The target was RelE, the toxin of a bacterial toxin-antitoxin addiction module.

Target sequence: MIVRFSKTYKKQYKKLTPKLQKQTRLRIELWQEDPGNAILRHHELKGKLKGSYSINITGDVRAIYEIIDDEIYLYQMIGTHSQLYE

Starting minibinder, 81 residues: MSSAIFDMSEDDLFEIVEEMVIKAESPGKLKDFFDRWAREYRKNGKGKLFKRVVRRILKKIDDYPKFKKELEEILKEVLSQ

Predicted complex (target, then binder):
Amino acid sequence: MIVRFSKTYKKQYKKLTPKLQKQTRLRIELWQEDPGNAILRHHELKGKLKGSYSINITGDVRAIYEIIDDEIYLYQMIGTHSQLYE
Amino acid sequence: MSSAIFDMSEDDLFEIVEEMVIKAESPGKLKDFFDRWAREYRKNGKGKLFKRVVRRILKKIDDYPKFKKELEEILKEVLSQ
């Protein structure tokens, strides 16, 4: 498992409050250890983002990643539901 | 629609490519990886970026003893494109 972050994700992450940045790190760690944990609401996206996956951070904030060559987990975006899908 | 793979820094791309080289199970899989990724980066206008990463791997070729001969040949082929 190779976990990496896009330039877009890094810019969005930098705009988060320190508390939300810390929560994001904890949720990504949980995702690595227990991806089926109910608090993550981990699922594959549909429509335009089909093939990408979502995990919940807190409230309405989600992180979106894609899988490349079955080994690379590339986080592409983080934000609220409306920021990501609308 | 395009993959976020083209939205990575050169250093992040280098680290991915290096790890794929280290983890490669066969020369065939190694060649397949480089052929596919070189082609995709060219198609997305980033062929020069991928070649820079390839040159960095080649400069450090002694760090990758597993399939070193095959890797060197593959990297030189990519650079010739």
């Amino acid at each position: 498992m190779i976990v990496r972050f896009s330039k877009t994700y890094k810019k969005q992450y930098k705009k988060l409050t320190p508390k939300l940045q810390k929560q994001t790190r904890l949720r990504i760690e949980l995702w690595q250890e227990d991806p089926g944990n109910a608090i993550l609401r981990h699922h594959e996206l549909k429509g335009k983002l089909k093939g990408s996956y979502s995990i919940n951070i807190t409230g309405d904030v989600r992180a979106i990643y894609e899988i490349i060559d079955d080994e690379i987990y590339l986080y592409q975006m983080i934000g609220t539901h409306s920021q990501l899908y609308e | 629609m395009s993959s976020a793979i083209f939205d990575m820094s050169e250093d992040d791309l280098f680290e991915i490519v290096e790890e794929m080289v280290i983890k490669a199970e066969s020369p065939g899989k190694l060649k397949d990886f480089f052929d596919r990724w070189a082609r995709e980066y060219r198609k997305n206008g980033k062929g020069k970026l991928f070649k820079r990463v390839v040159r960095r791997i080649l400069k450090k070729i002694d760090d990758y003893p597993k399939f070193k001969k095959e890797l060197e040949e593959i990297l030189k082929e990519v650079l010739s494109q």

The site on the target combined hydrophobic strand residues (I2, I68, I72, L74) with basic R4, a polar stretch from S6 to K10, and acidic E66, D69 and E71. Nothing here was measured experimentally; both structures and binding effects were computational predictions. Every edit was made in the binder and compared with the reference, meaning the best design so far.

## Variant 1: D7->Y

Binder loop residue D7 lay against target S6 and K7, hydrogen bonding to S6, T8 and the backbones of K7 and T8. With tyrosine, predicted affinity declined sharply from the reference. No reliable binding pose emerged, possibly because a bulky ring could not fit where the small carboxylate had accepted hydrogen bonds.

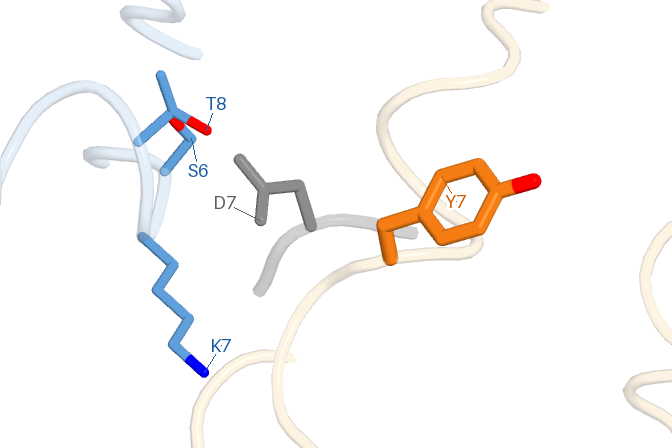
D7->Y, with the old side chain gray, the new one orange, and target S6, K7 and T8 blue. Dashes in these pictures mark polar contacts in a single prediction; a bond that most other predictions lack is treated as absent in the text.

## Variant 2: E19->K

E19, in the binder's first helix, touched target I2 and formed a salt bridge with target R4. After the charge reversal, the modelled complex stayed about as stable as before. Lysine kept the I2 contact but put positive charge near R4, suggesting that the bridge had contributed little. The edit was not kept.

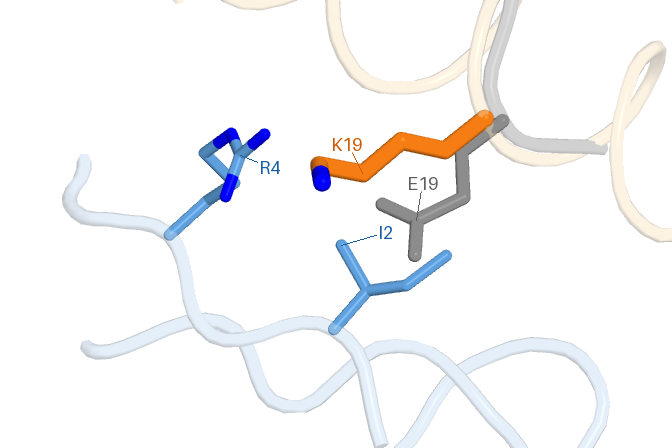
E19->K beside target I2 and R4.

## Variant 3: S3->Y

Binder loop residue S3 hydrogen bonded to target E66. What this variant did to predicted binding was essentially nothing. Tyrosine only grazed E66, and several other contacts disappeared, including binder K23's salt bridge with target E71. These interactions seemed dispensable, and the reference stood.

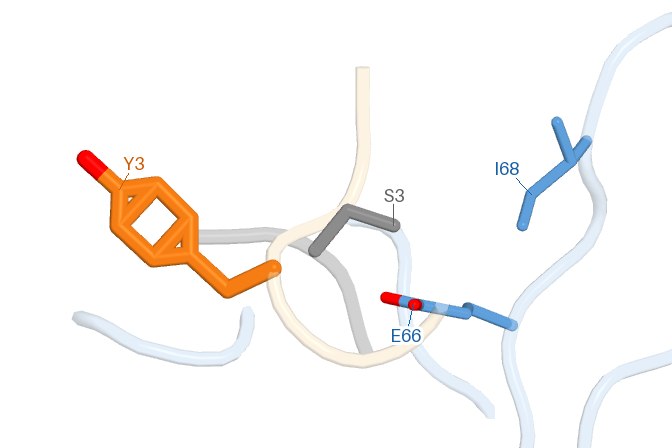
S3->Y beside target E66 and I68.

## Variant 4: S9->D

S9, in the binder's loop, only brushed target K7. With aspartate, the binder's predicted hold became much tighter. D9 rested against K7 and formed a salt bridge with target K10, probably benefiting from the positive charge of both lysines. Elsewhere, binder M8 gained contacts with target F5 and S6, and binder M20 with target I72, while binder D7 lost its hydrogen bond to S6. This became the reference.

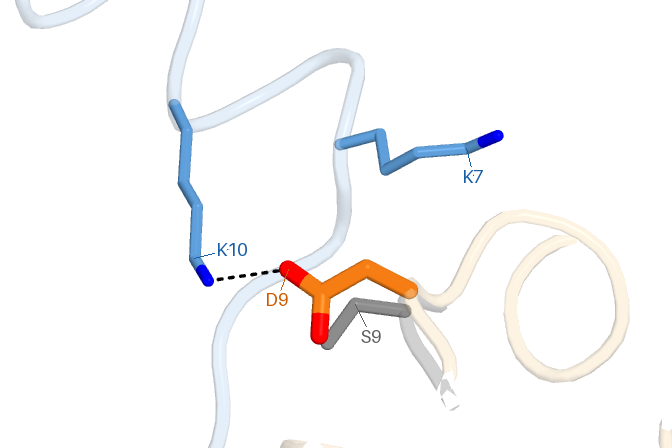
S9->D beside target K7 and K10.

## Variant 5: A4->E

Binder loop residue A4 sat against target L74 and Q76, its backbone hydrogen bonding to target E66. Computed affinity declined from the reference. Glutamate hydrogen bonded to target S6 and T8, while binder D7 lost its bonds to target K7 and T8. The new carboxylate apparently competed with D7 for the same spot.

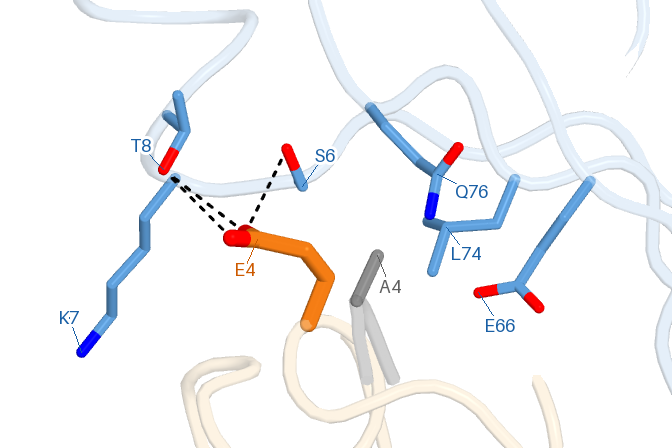
A4->E among target S6, K7, T8, E66, L74 and Q76.

## Variant 6: R36->Y

R36, in the binder's second helix, formed a salt bridge with target D69. Owing to the edit, the modelled complex weakened greatly. Tyrosine found no lasting partner, and binder A4 and M20 lost contact with target Q76 and I72, respectively. Positive charge opposite the acidic loop therefore looked important.

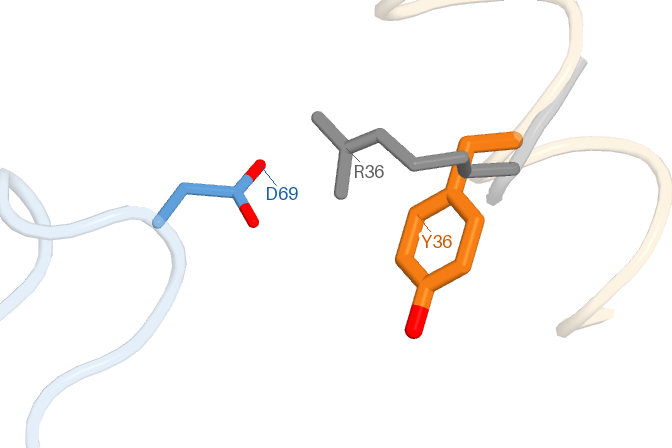
R36->Y beside target D69.

## Variant 7: D7->N

In the reference, binder D7 still touched target S6 and hydrogen bonded to target K7 and T8. Asparagine reduced predicted binding substantially. It kept the bonds to K7's backbone and T8's side chain but lost the one to T8's backbone, and binder A4 and I5 slipped off target L74. Since the two side chains are similar in size, the charge probably mattered: aspartate suits the exposed backbone NH groups at the start of a helix.

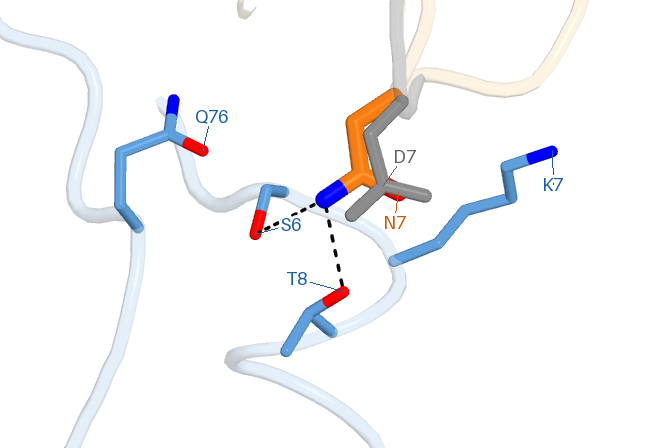
D7->N among target S6, K7, T8 and Q76.

## Variant 8: D12->T

D12, in the binder's first helix, made a salt bridge with target K10. The effect of threonine was a tighter predicted hold. T12 hydrogen bonded to K10 and leaned on target R4. Binder D7 regained its bond to target S6, although binder A4 and I5 lost some contacts. With binder D9 already paired to K10, a small polar residue that added packing may have been worth more than another charge. The edit joined S9->D in the reference.

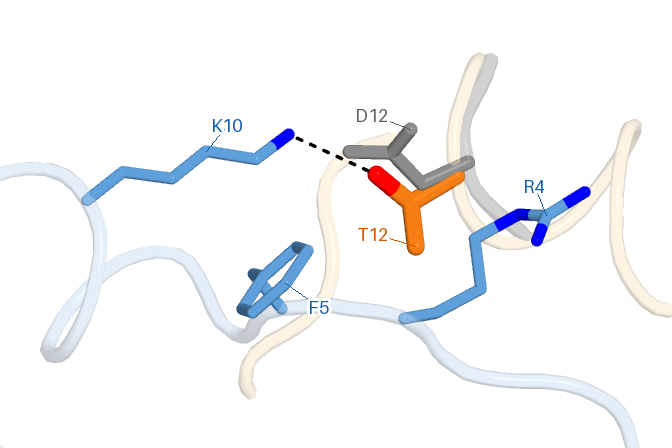
D12->T beside target R4, F5 and K10.

## Variant 9: W37->Q

W37, in the binder's second helix, covered target I68 and I72 and hydrogen bonded to target D69. Predicted affinity fell far below the reference. The variant could not be placed reliably on the target. Glutamine can donate a hydrogen bond, but presumably could not replace the broad hydrophobic ring.

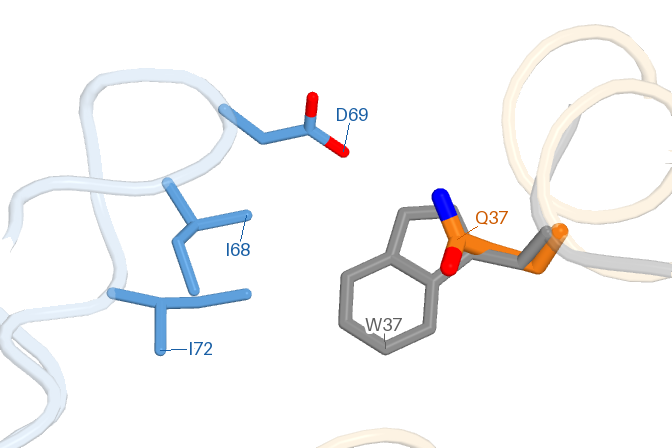
W37->Q overlaid on the reference pose, with target I68, D69 and I72.

## Variant 10: M1->L

The binder's N-terminal M1 made only glancing contact with target D69. With leucine, the modelled complex held together much as before. L1 just skimmed target I68 and D69, so the position was probably too peripheral to matter. The edit was not carried forward.

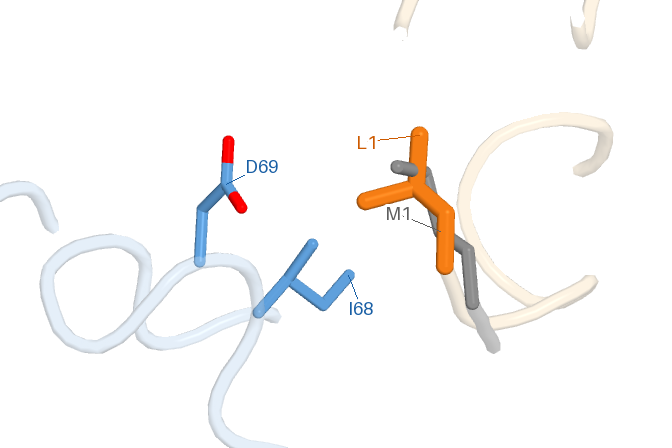
Binder M1->L near target I68 and D69.

## Variant 11: T12->I

Binder T12 touched target R4 and hydrogen bonded to target K10. This variant cut predicted binding drastically and gave no dependable pose. Isoleucine shares threonine's branching but is larger and lacks the hydroxyl. Both aspartate and threonine had offered K10 a polar partner, which may be what the position required.

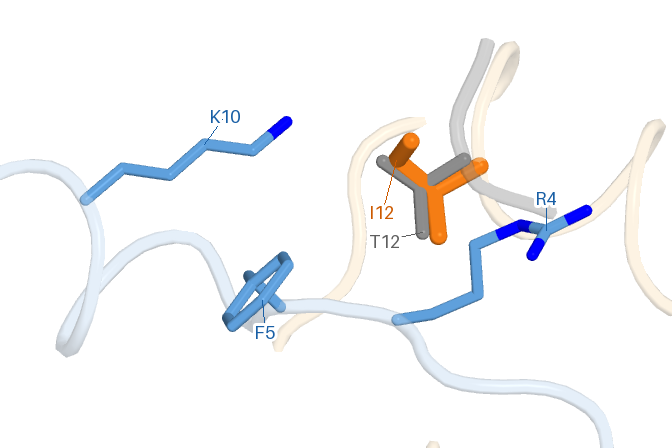
T12->I beside target R4, F5 and K10.

## Variant 12: M20->Q

M20, in the binder's first helix, nestled against target I2 and I72. The edit left the predicted hold much looser. Glutamine hydrogen bonded to target E71 instead, apparently poor compensation for losing hydrophobic contact with the isoleucines.

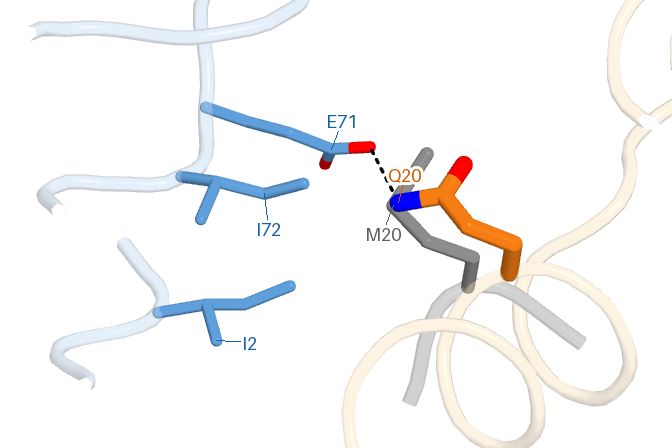
M20->Q beside target I2, E71 and I72.

## Variant 13: D7->P

Binder D7 hydrogen bonded to target S6 and T8, and backbone to backbone with target K7. Computed affinity dropped steeply from the reference, and the bound arrangement was uncertain. Proline has neither a carboxylate nor a backbone NH and restricts loop shape, any of which could have broken this network.

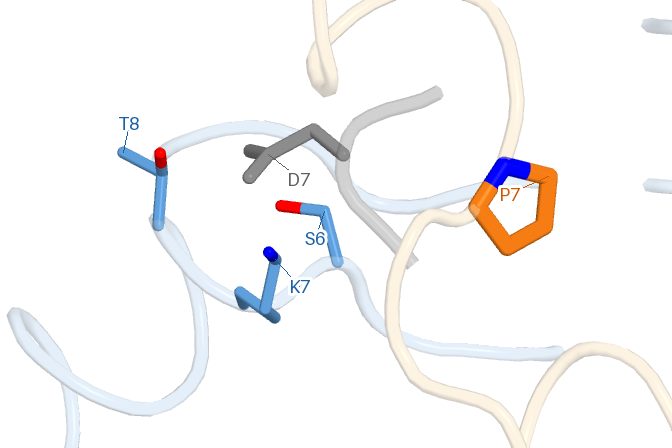
D7->P overlaid on the reference pose, with target S6, K7 and T8.

## Variant 14: W37->D

Binder W37 spanned target I68, D69 and I72. Owing to the aspartate, the complex was predicted to weaken severely. No convincing pose was found. As with glutamine, losing the ring was the likely cause, perhaps compounded by repulsion from D69.

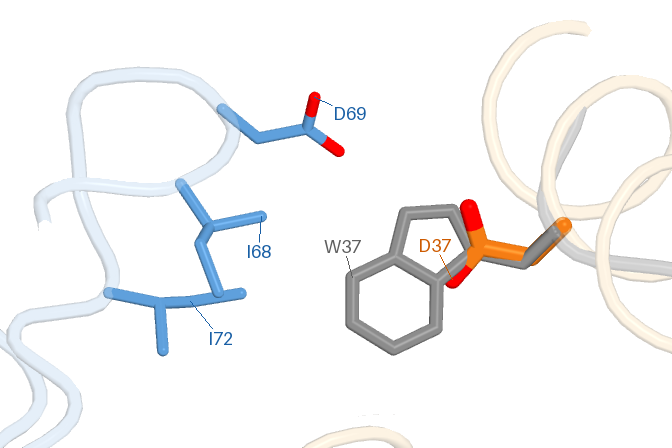
W37->D overlaid on the reference pose, with target I68, D69 and I72.

## Variant 15: E19->Y

Binder E19 still contacted target I2 and paired with target R4. Tyrosine improved predicted binding. It gave up the salt bridge but lay across target M1, I2 and E71, hydrogen bonding to M1's backbone and to E71. Given the neutral lysine result, the gain probably came from these added contacts rather than from removing the charge. This became the reference.

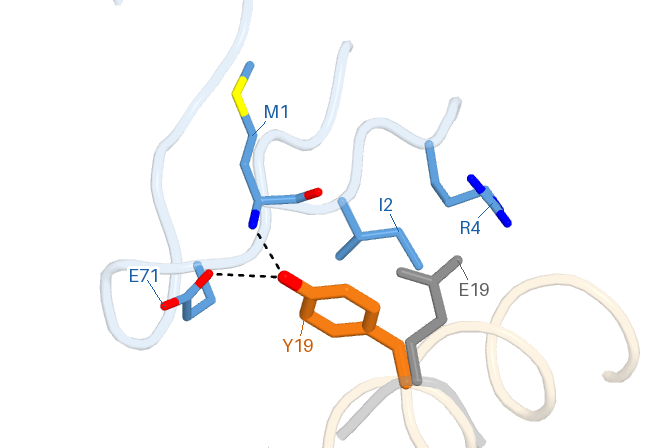
E19->Y among target M1, I2, R4 and E71.

## Variant 16: E15->S

E15, in the binder's first helix, formed a salt bridge with target R4. With serine, the predicted hold was neither appreciably tighter nor looser. S15 hydrogen bonded to R4, which seemed an adequate substitute, and the reference stayed unchanged.

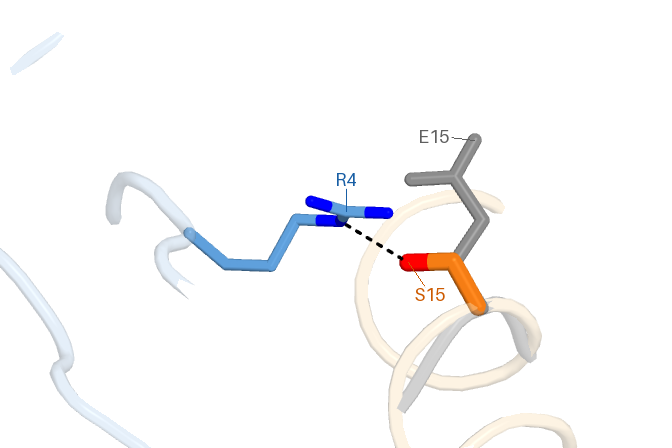
E15->S beside target R4.

## The final design

The best design carried S9->D/D12->T/E19->Y and was predicted to bind far better than the start, with a confidently modelled interface.

Final sequence: MSSAIFDMDEDTLFEIVEYMVIKAESPGKLKDFFDRWAREYRKNGKGKLFKRVVRRILKKIDDYPKFKKELEEILKEVLSQ

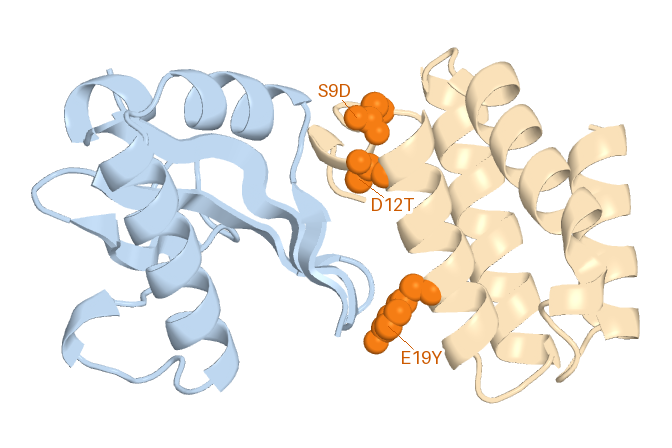
The final complex, with the target pale blue, the binder pale orange, and side chains that differ from the start as orange spheres.

## What this target wanted

The predictions favored aspartates in the binder's loop: D7 to hydrogen bond with target S6 through T8, and D9 to face target K7 and K10. On the first helix, they favored small, polar T12 beside target R4 and K10, aromatic Y19 reaching target M1 and E71, and hydrophobic M20 against target I72. On the second, they favored positive R36 opposite target D69, with W37 supplying both a large ring and a hydrogen bond.

Binder positions 1, 3 and 15 tolerated the edits tried, and neither salt bridge to target R4 appeared essential. The predictions argued against replacing binder D7, placing a competing acid at position 4, using isoleucine at 12, losing the arginine at 36, or trading the hydrophobic side chains at 20 and 37 for polar ones.